The target is an HTH arsR-type domain-containing protein from the DPANN group.

Target sequence: MDTLNVERSFIDRIGKIVKQWGLGEPAGRVWATLLFSERSLSQRQIAEKTGYSLSLVSPSLKILEKLDMVRSIRGQGKEKLYEQAVSFVEAFGTLIKRFVEQDVKPLIAQLEGVSKTVNATKRRNLRKLAREYRHLEEGLRAFSSEGLVKSMAPEKVGRPTT

Starting minibinder: NPYYIFLDFFFFMMLLFKQRGNEEAAEIFEAAYEELAEAVEAYDEVVDDDDDDEDLDRALRDINRAIRNFVEKFPEFRRRLAQ

In silico complex, binder last:
Amino acid sequence: MDTLNVERSFIDRIGKIVKQWGLGEPAGRVWATLLFSERSLSQRQIAEKTGYSLSLVSPSLKILEKLDMVRSIRGQGKEKLYEQAVSFVEAFGTLIKRFVEQDVKPLIAQLEGVSKTVNATKRRNLRKLAREYRHLEEGLRAFSSEGLVKSMAPEKVGRPTT
Amino acid sequence: NPYYIFLDFFFFMMLLFKQRGNEEAAEIFEAAYEELAEAVEAYDEVVDDDDDDEDLDRALRDINRAIRNFVEKFPEFRRRLAQ
């Protein structure tokens, strides 16, 4: 697999995954482009690598800057350059924590509440679902622990520029 | 199946480290992907079974064991994965 095909595949997969997690596919693909590059890129370079227009890249970068996932820097005598503000692992850990707090925990609480009001057959099914989500929460918390996230991070790049 | 979140993560980290030329790290994530994928497949075979909670519990424990195996061993590999 050549380098170009690997980069395109990586960018495409990240875009689809973060879409499911509420980031929006264009912002996800822009962010993946910056992660894969390991160097700062201009909006034009990002557009070339993603296949997006500048009119799509610019708002995507604004979303990512607001989320502290990318930051802008000024090149010497050149237009703005952009780079990741946190590692992929740190961003992924944040998305996992949000999934646990916003989806998994509330779902478990809802299943427990409804199970008190239903017949035995429905209660068994709800217990099965609750068991699945309790195991999922355990795995997600283990995976998103601060120690693991820090140990997987590349060199530090987290300097706020707001 | 919500465990596909972990499969996607392992797969992406494998691709990222291959792109960066760190084959040792890529192989670690590939092994984690393969172990978890087998456990998820076994879970998928029993998740719709009406039969008994014991088989479901075992499948869920196997999935979480695969995740914990990676998490518990990763600090040991950290030195080797430093770039």

All structures and binding outcomes described here come from computational prediction, not from measurement.

The first design makes the substitution R78N in the binder's third helix and ranks about level with the starting sequence, which remains the reference. Neither version settles reliably onto the target, so the loss of the positive charge cannot be read in terms of contacts.

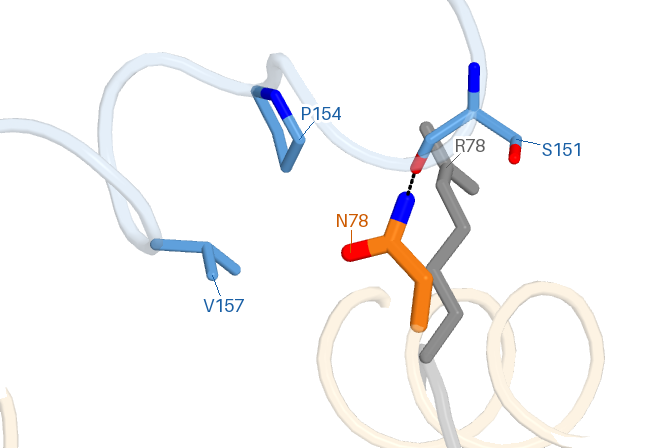
R78N near target S151, P154 and V157, with the old side chain gray, the new one orange and target residues blue. The close-ups each come from a single predicted structure, whose polar contacts are dashed; the text counts only contacts that most of the models share.

Combining D49V, in a binder loop, with D57E, in helix 3, leaves the ranking essentially unchanged. One acid is removed and another lengthened, but the binder's placement stays uncertain. Neither substitution is kept.

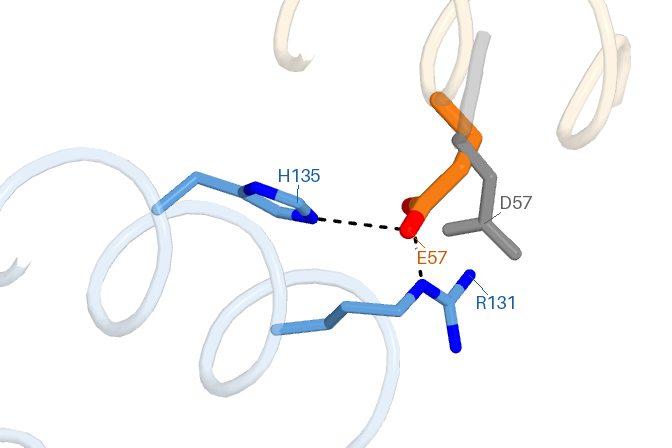
D57E with target R131 and H135.

With D53L in helix 3, the design ranks far higher and becomes the reference. The model now places the binder with confidence, and the leucine lightly brushes target N125, L126 and L129. Such slight contact hardly explains so large a change. Leucine favors a helix more than aspartate does, and it removes a charge from a very acidic stretch of the binder, so it may act partly by steadying helix 3.

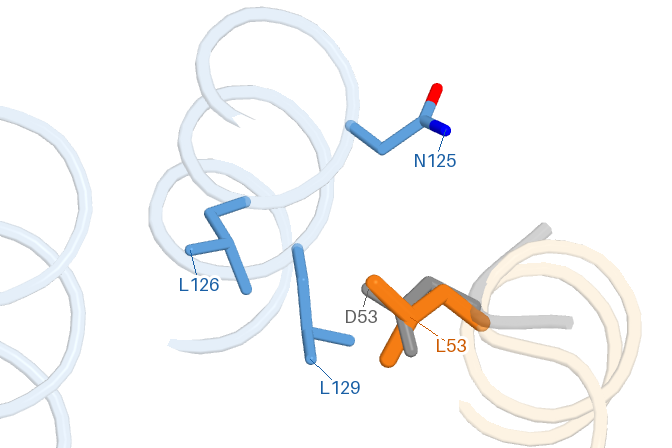
D53L with target N125, L126 and L129, the old binder overlaid on the new pose.

The helix 3 pair N64S and F74W gives a better predicted binder, and both are carried forward. Binder N64 lay against target H135 and L136, hydrogen bonding to E132 and to the backbone of E132 and L136. Serine retains only the L136 backbone bond. Binder F74 rested on target L148 and S151, whereas tryptophan lies against S151 and M152 and hydrogen bonds to S151, including its backbone. Nearby, binder R61 gains a salt bridge to target E132, and an unfavorable approach of binder D57 to that acid disappears. The indole's mix of broad surface and polar NH plausibly helps, though the two substitutions cannot be separated.

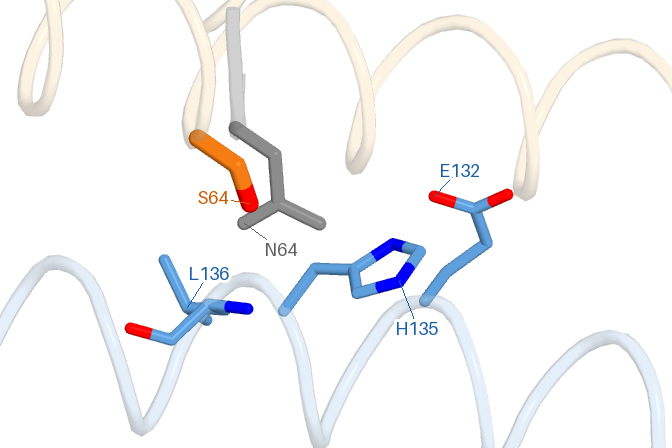
N64S with target E132, H135 and L136.

Y3F and L16I, both in helix 1, produce a design that ranks much like the reference, and they are set aside. Phenylalanine covers target F99 and L136 just as tyrosine does, and isoleucine preserves the leucine's contact with target P154. The ring at position 3 appears to matter more than its hydroxyl.

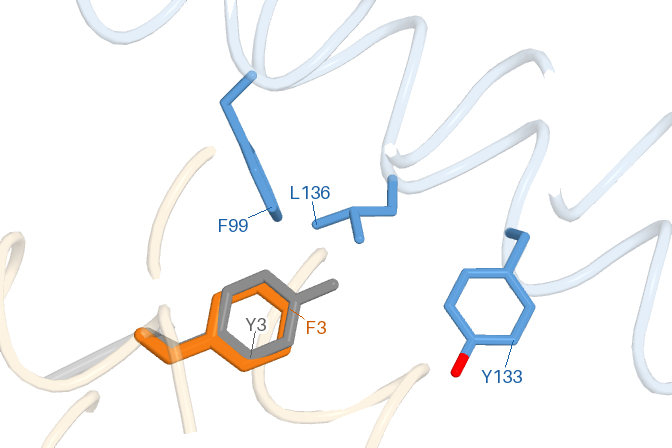
Y3F with target F99, Y133 and L136.

The design carrying I67K in helix 3 ranks far lower. The reference isoleucine sits against target G139 and F143, and with lysine there the model finds no dependable binding arrangement. A glycine leaves room on a helix surface for a partner's nonpolar side chain. Lysine probably brings a charge into this spot that is costly to shield from water.

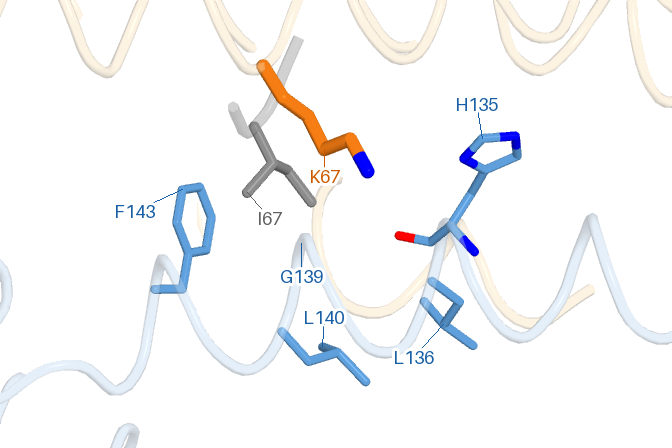
I67K with target H135, L136, G139, L140 and F143.

F9Y, in helix 1, makes a poorer predicted binder and is dropped. Binder F9 nestles among target F10, F88, V89, F92, F143 and M152. Tyrosine keeps these neighbors except F10, but forms no hydrogen bond to the target. The likely cost is a hydroxyl left without a partner in a crowded, oily pocket.

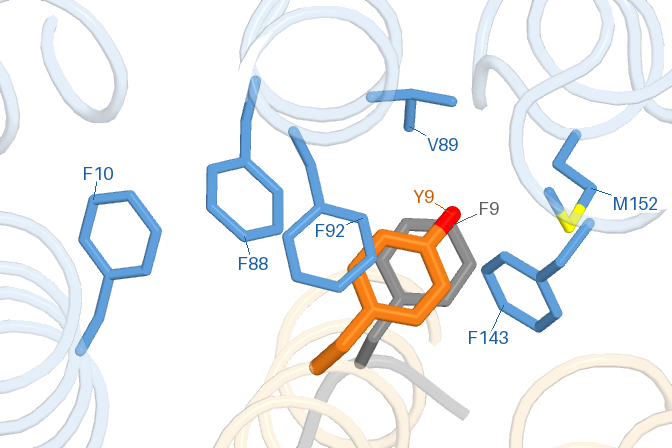
F9Y with target F10, F88, V89, F92, F143 and M152.

The next design joins F12L in helix 1 with R78E in helix 3. It ranks higher and takes over as the reference. Binder F12 touched target F36 and F88, while leucine keeps F88 and trades F36 for F10, R13 and I14. At position 78, arginine's salt bridge to target E155 gives way to a glancing contact between glutamate and S151. The contacts point to the smaller, more flexible leucine fitting better against the target's N-terminal helix, although neither substitution is tested alone.

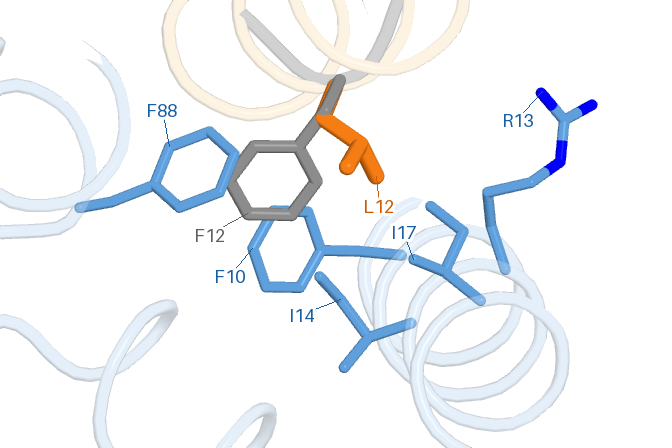
F12L with target F10, R13, I14, I17 and F88, the old binder overlaid on the new pose.

F11D and M13K in helix 1, together with D57L in helix 3, yield a design that ranks better, and all three enter the reference. Binder F11 merely leaned on target R13, but aspartate forms a salt bridge with it, replacing one from binder D8. Binder M13 contacted target F88, V89, M152 and P154; lysine keeps V89 and donates a hydrogen bond to the M152 backbone. At position 57, leucine retains the aspartate's neighbors, target L129 and E132, and adds K128. It also takes a negative charge away from E132. Each change is chemically reasonable, but the gain belongs to the group.

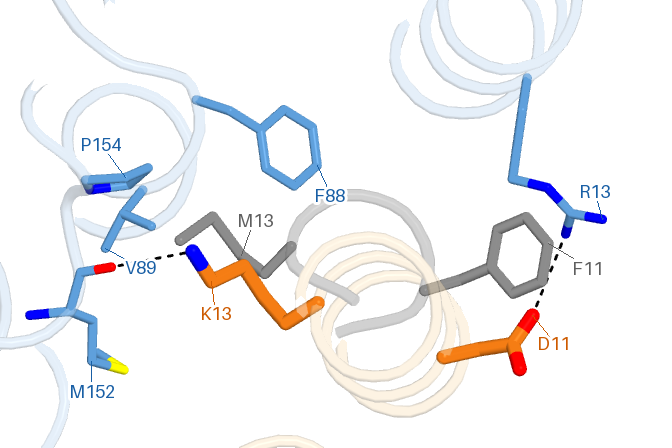
M13K and F11D with target R13, F88, V89, M152 and P154.

A design with Q19R in helix 1 and L53V in helix 3 ranks worse, so the reference stands. Binder Q19 lies across target V6 and F10, whereas arginine only grazes E7. Valine still meets target N125, as leucine does, but is less suited to a helix. Binder L12 also loses target I14 and I17, and binder I5 loses I96. Looser helix 1 packing or a less stable helix 3 could account for the result.

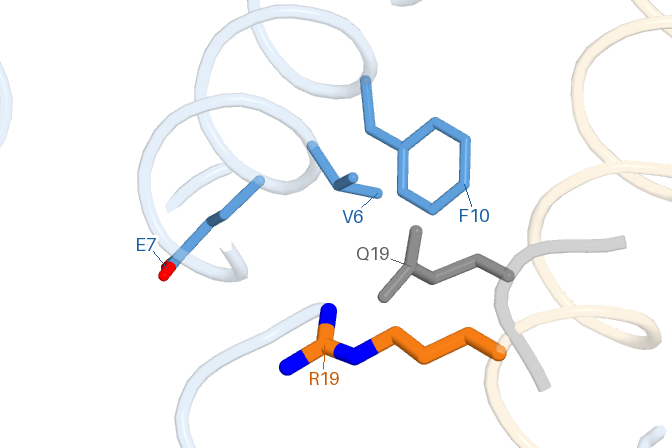
Q19R with target V6, E7 and F10.

R20Y, in helix 1, ranks lower and is not retained. The arginine has no lasting contact with the target, and tyrosine gains only a light touch on target V6 and F36. Meanwhile the binder shifts: its P2 reaches target D103 and its I5 and F6 meet F99, while Y3 leaves L136 and I5 leaves F92 and I96. A marginal new contact seems to come at the expense of better seating farther along the helix.

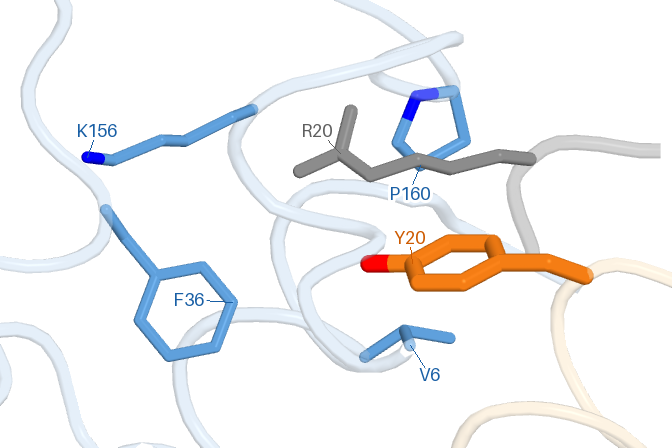
R20Y with target V6, F36, K156 and P160.

Three helix 3 substitutions, R61L, R68F and V71R, give a far poorer predicted binder, and none is kept. In the reference, binder R61 and R68 form salt bridges with target E132 and E138, and V71 fits against A142, F143 and L148. The new design has no reliable placement. It puts nonpolar groups where acids were paired and a large charged group where the surface is nonpolar, and any of these mismatches could be responsible.

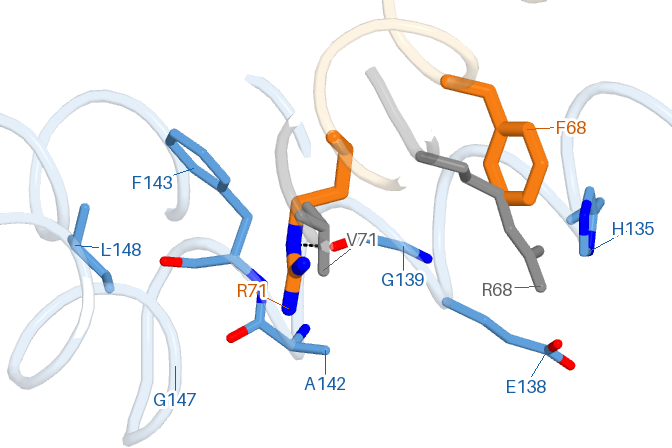
V71R and R68F with target H135, E138, G139, A142, F143, G147 and L148.

When D8W in helix 1 accompanies S64I and W74I in helix 3, the design ranks far worse, and the model can no longer position it with confidence. Tryptophan adds considerable bulk where binder D8 touched target I17. The isoleucine side chains cannot supply the hydrogen bonds that binder S64 offers the target's L136 backbone and W74 offers S151. Crowding and lost polar contacts are both possible causes, and the reference is unchanged.

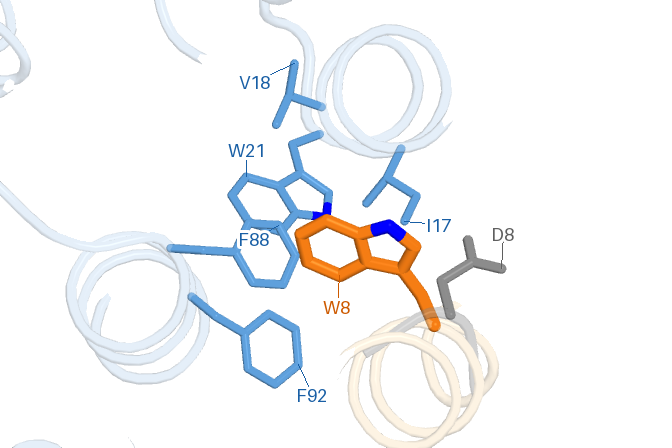
D8W with target I17, V18, W21, F88 and F92, the variant overlaid on the earlier design's pose.

The helix 1 pair D11A and L16F ranks far below the reference. Alanine gives up the salt bridge to target R13 and touches M1 instead. Binder L16, which now rests on target F10 and F36, becomes a phenylalanine that only skims P154 and E155. The binder slides much as it does with R20Y, its I5 again leaving target F92 and I96. Either the missing charge pair or the larger ring may unseat the helix.

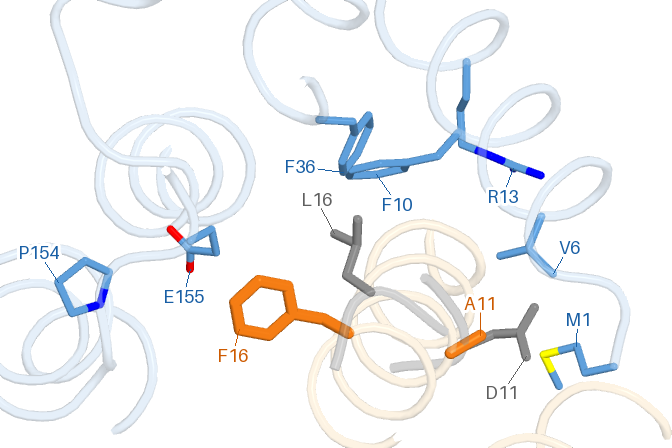
L16F and D11A with target M1, V6, F10, R13, F36, P154 and E155.

F6M and R20E in helix 1, with L57F in helix 3, make a much poorer predicted binder and are discarded. Methionine keeps the phenylalanine's contacts with target F92, I96 and L140 but misses F143. Position 20 stays clear of the target with either charge. At position 57, phenylalanine keeps target K128 and L129 and exchanges E132 for N125. Binder Y3, I5 and L12 each shed some packing as well. Losing an aromatic ring from the center of the interface is a plausible cause, though it is not isolated.

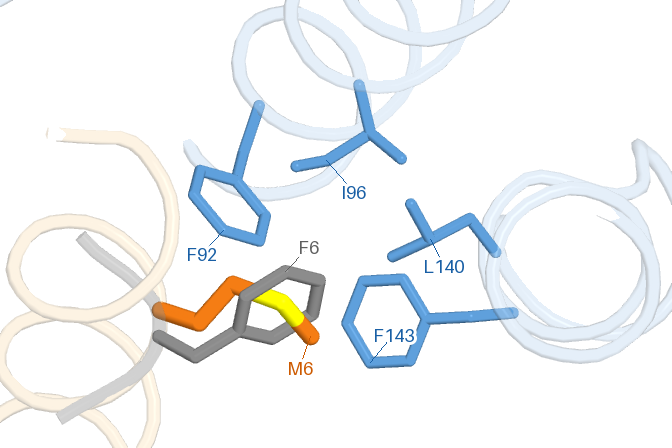
F6M with target F92, I96, L140 and F143.

The design combining F10M in helix 1 and V71I in helix 3 ranks far lower. Binder F10 leans on target F143, while methionine makes no persistent contact. Isoleucine at 71 keeps F143 but meets G139 and L140 in place of valine's A142 and L148. The binder moves, once more pulling its Y3 from target L136 and its I5 from F92 and I96. Both substitutions preserve hydrophobicity, which suggests that shape matters around target F143.

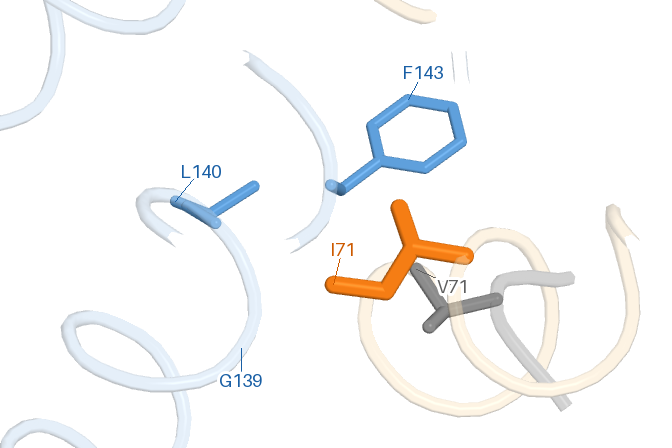
V71I with target G139, L140 and F143, the old binder overlaid on the new pose.

P75T, in helix 3, ranks far worse than the reference. Proline sits against target L148, whereas threonine loses that contact and scarcely reaches F143. A similar displacement follows, with binder Y3 and I5 leaving the same partners. Proline restricts the backbone, so it may set the local shape that presents this end of the binder to the target.

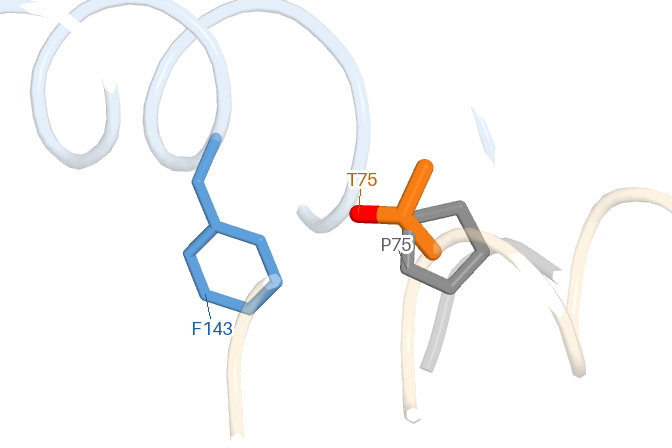
P75T with target F143, the old binder overlaid on the new pose.

The best design overall is the one that introduced F11D, M13K and D57L, and it also carries D53L, N64S, F74W, F12L and R78E. It ranks far higher than the start and has a confidently predicted interface.

Final sequence: NPYYIFLDFFDLKMLLFKQRGNEEAAEIFEAAYEELAEAVEAYDEVVDDDDDLEDLLRALRDISRAIRNFVEKWPEFERRLAQ

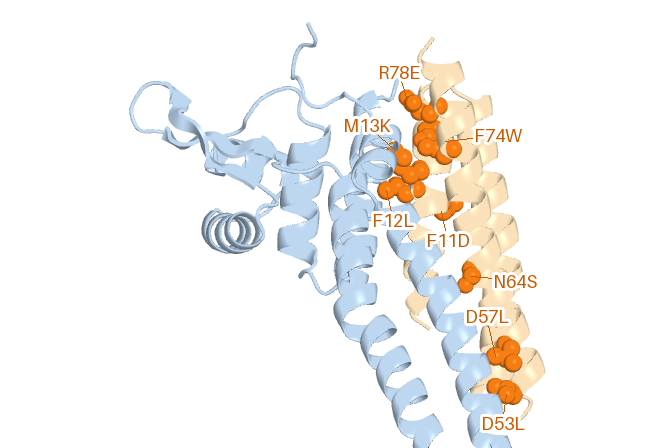
The final complex, with the target pale blue, the binder pale orange and side chains that differ from the start as orange spheres.

On this target, the predictions favor a closely fitted hydrophobic center supplied by binder helices 1 and 3. Phenylalanines at binder positions 6, 9 and 10 gather around target F143, with the first two also meeting F92. An aromatic ring at 3 covers target F99 and L136, I5 lies on F92, L95 and I96, and leucines at 12, 15 and 16 surround target F10. Along helix 3, the favored pattern has leucines at 53 and 57 facing the target's N125 to E132 stretch, isoleucine at 67 over G139, valine at 71 beside A142 and proline at 75 against L148.

Polar groups appear to fit best where they have a partner. Binder D11 pairs with target R13, R61 with E132 and R68 with E138, while binder K13, S64 and W74 hydrogen bond to the target backbone. Support for these comes from combined substitutions, so their individual worth is uncertain. The single substitutions argue more directly against a lysine at 67, a hydroxyl on the ring at 9, a tyrosine at 20 and the exchange of P75 for threonine. More broadly, the predictions disfavor added bulk or altered shapes that draw binder Y3 and I5 out of their places on the target.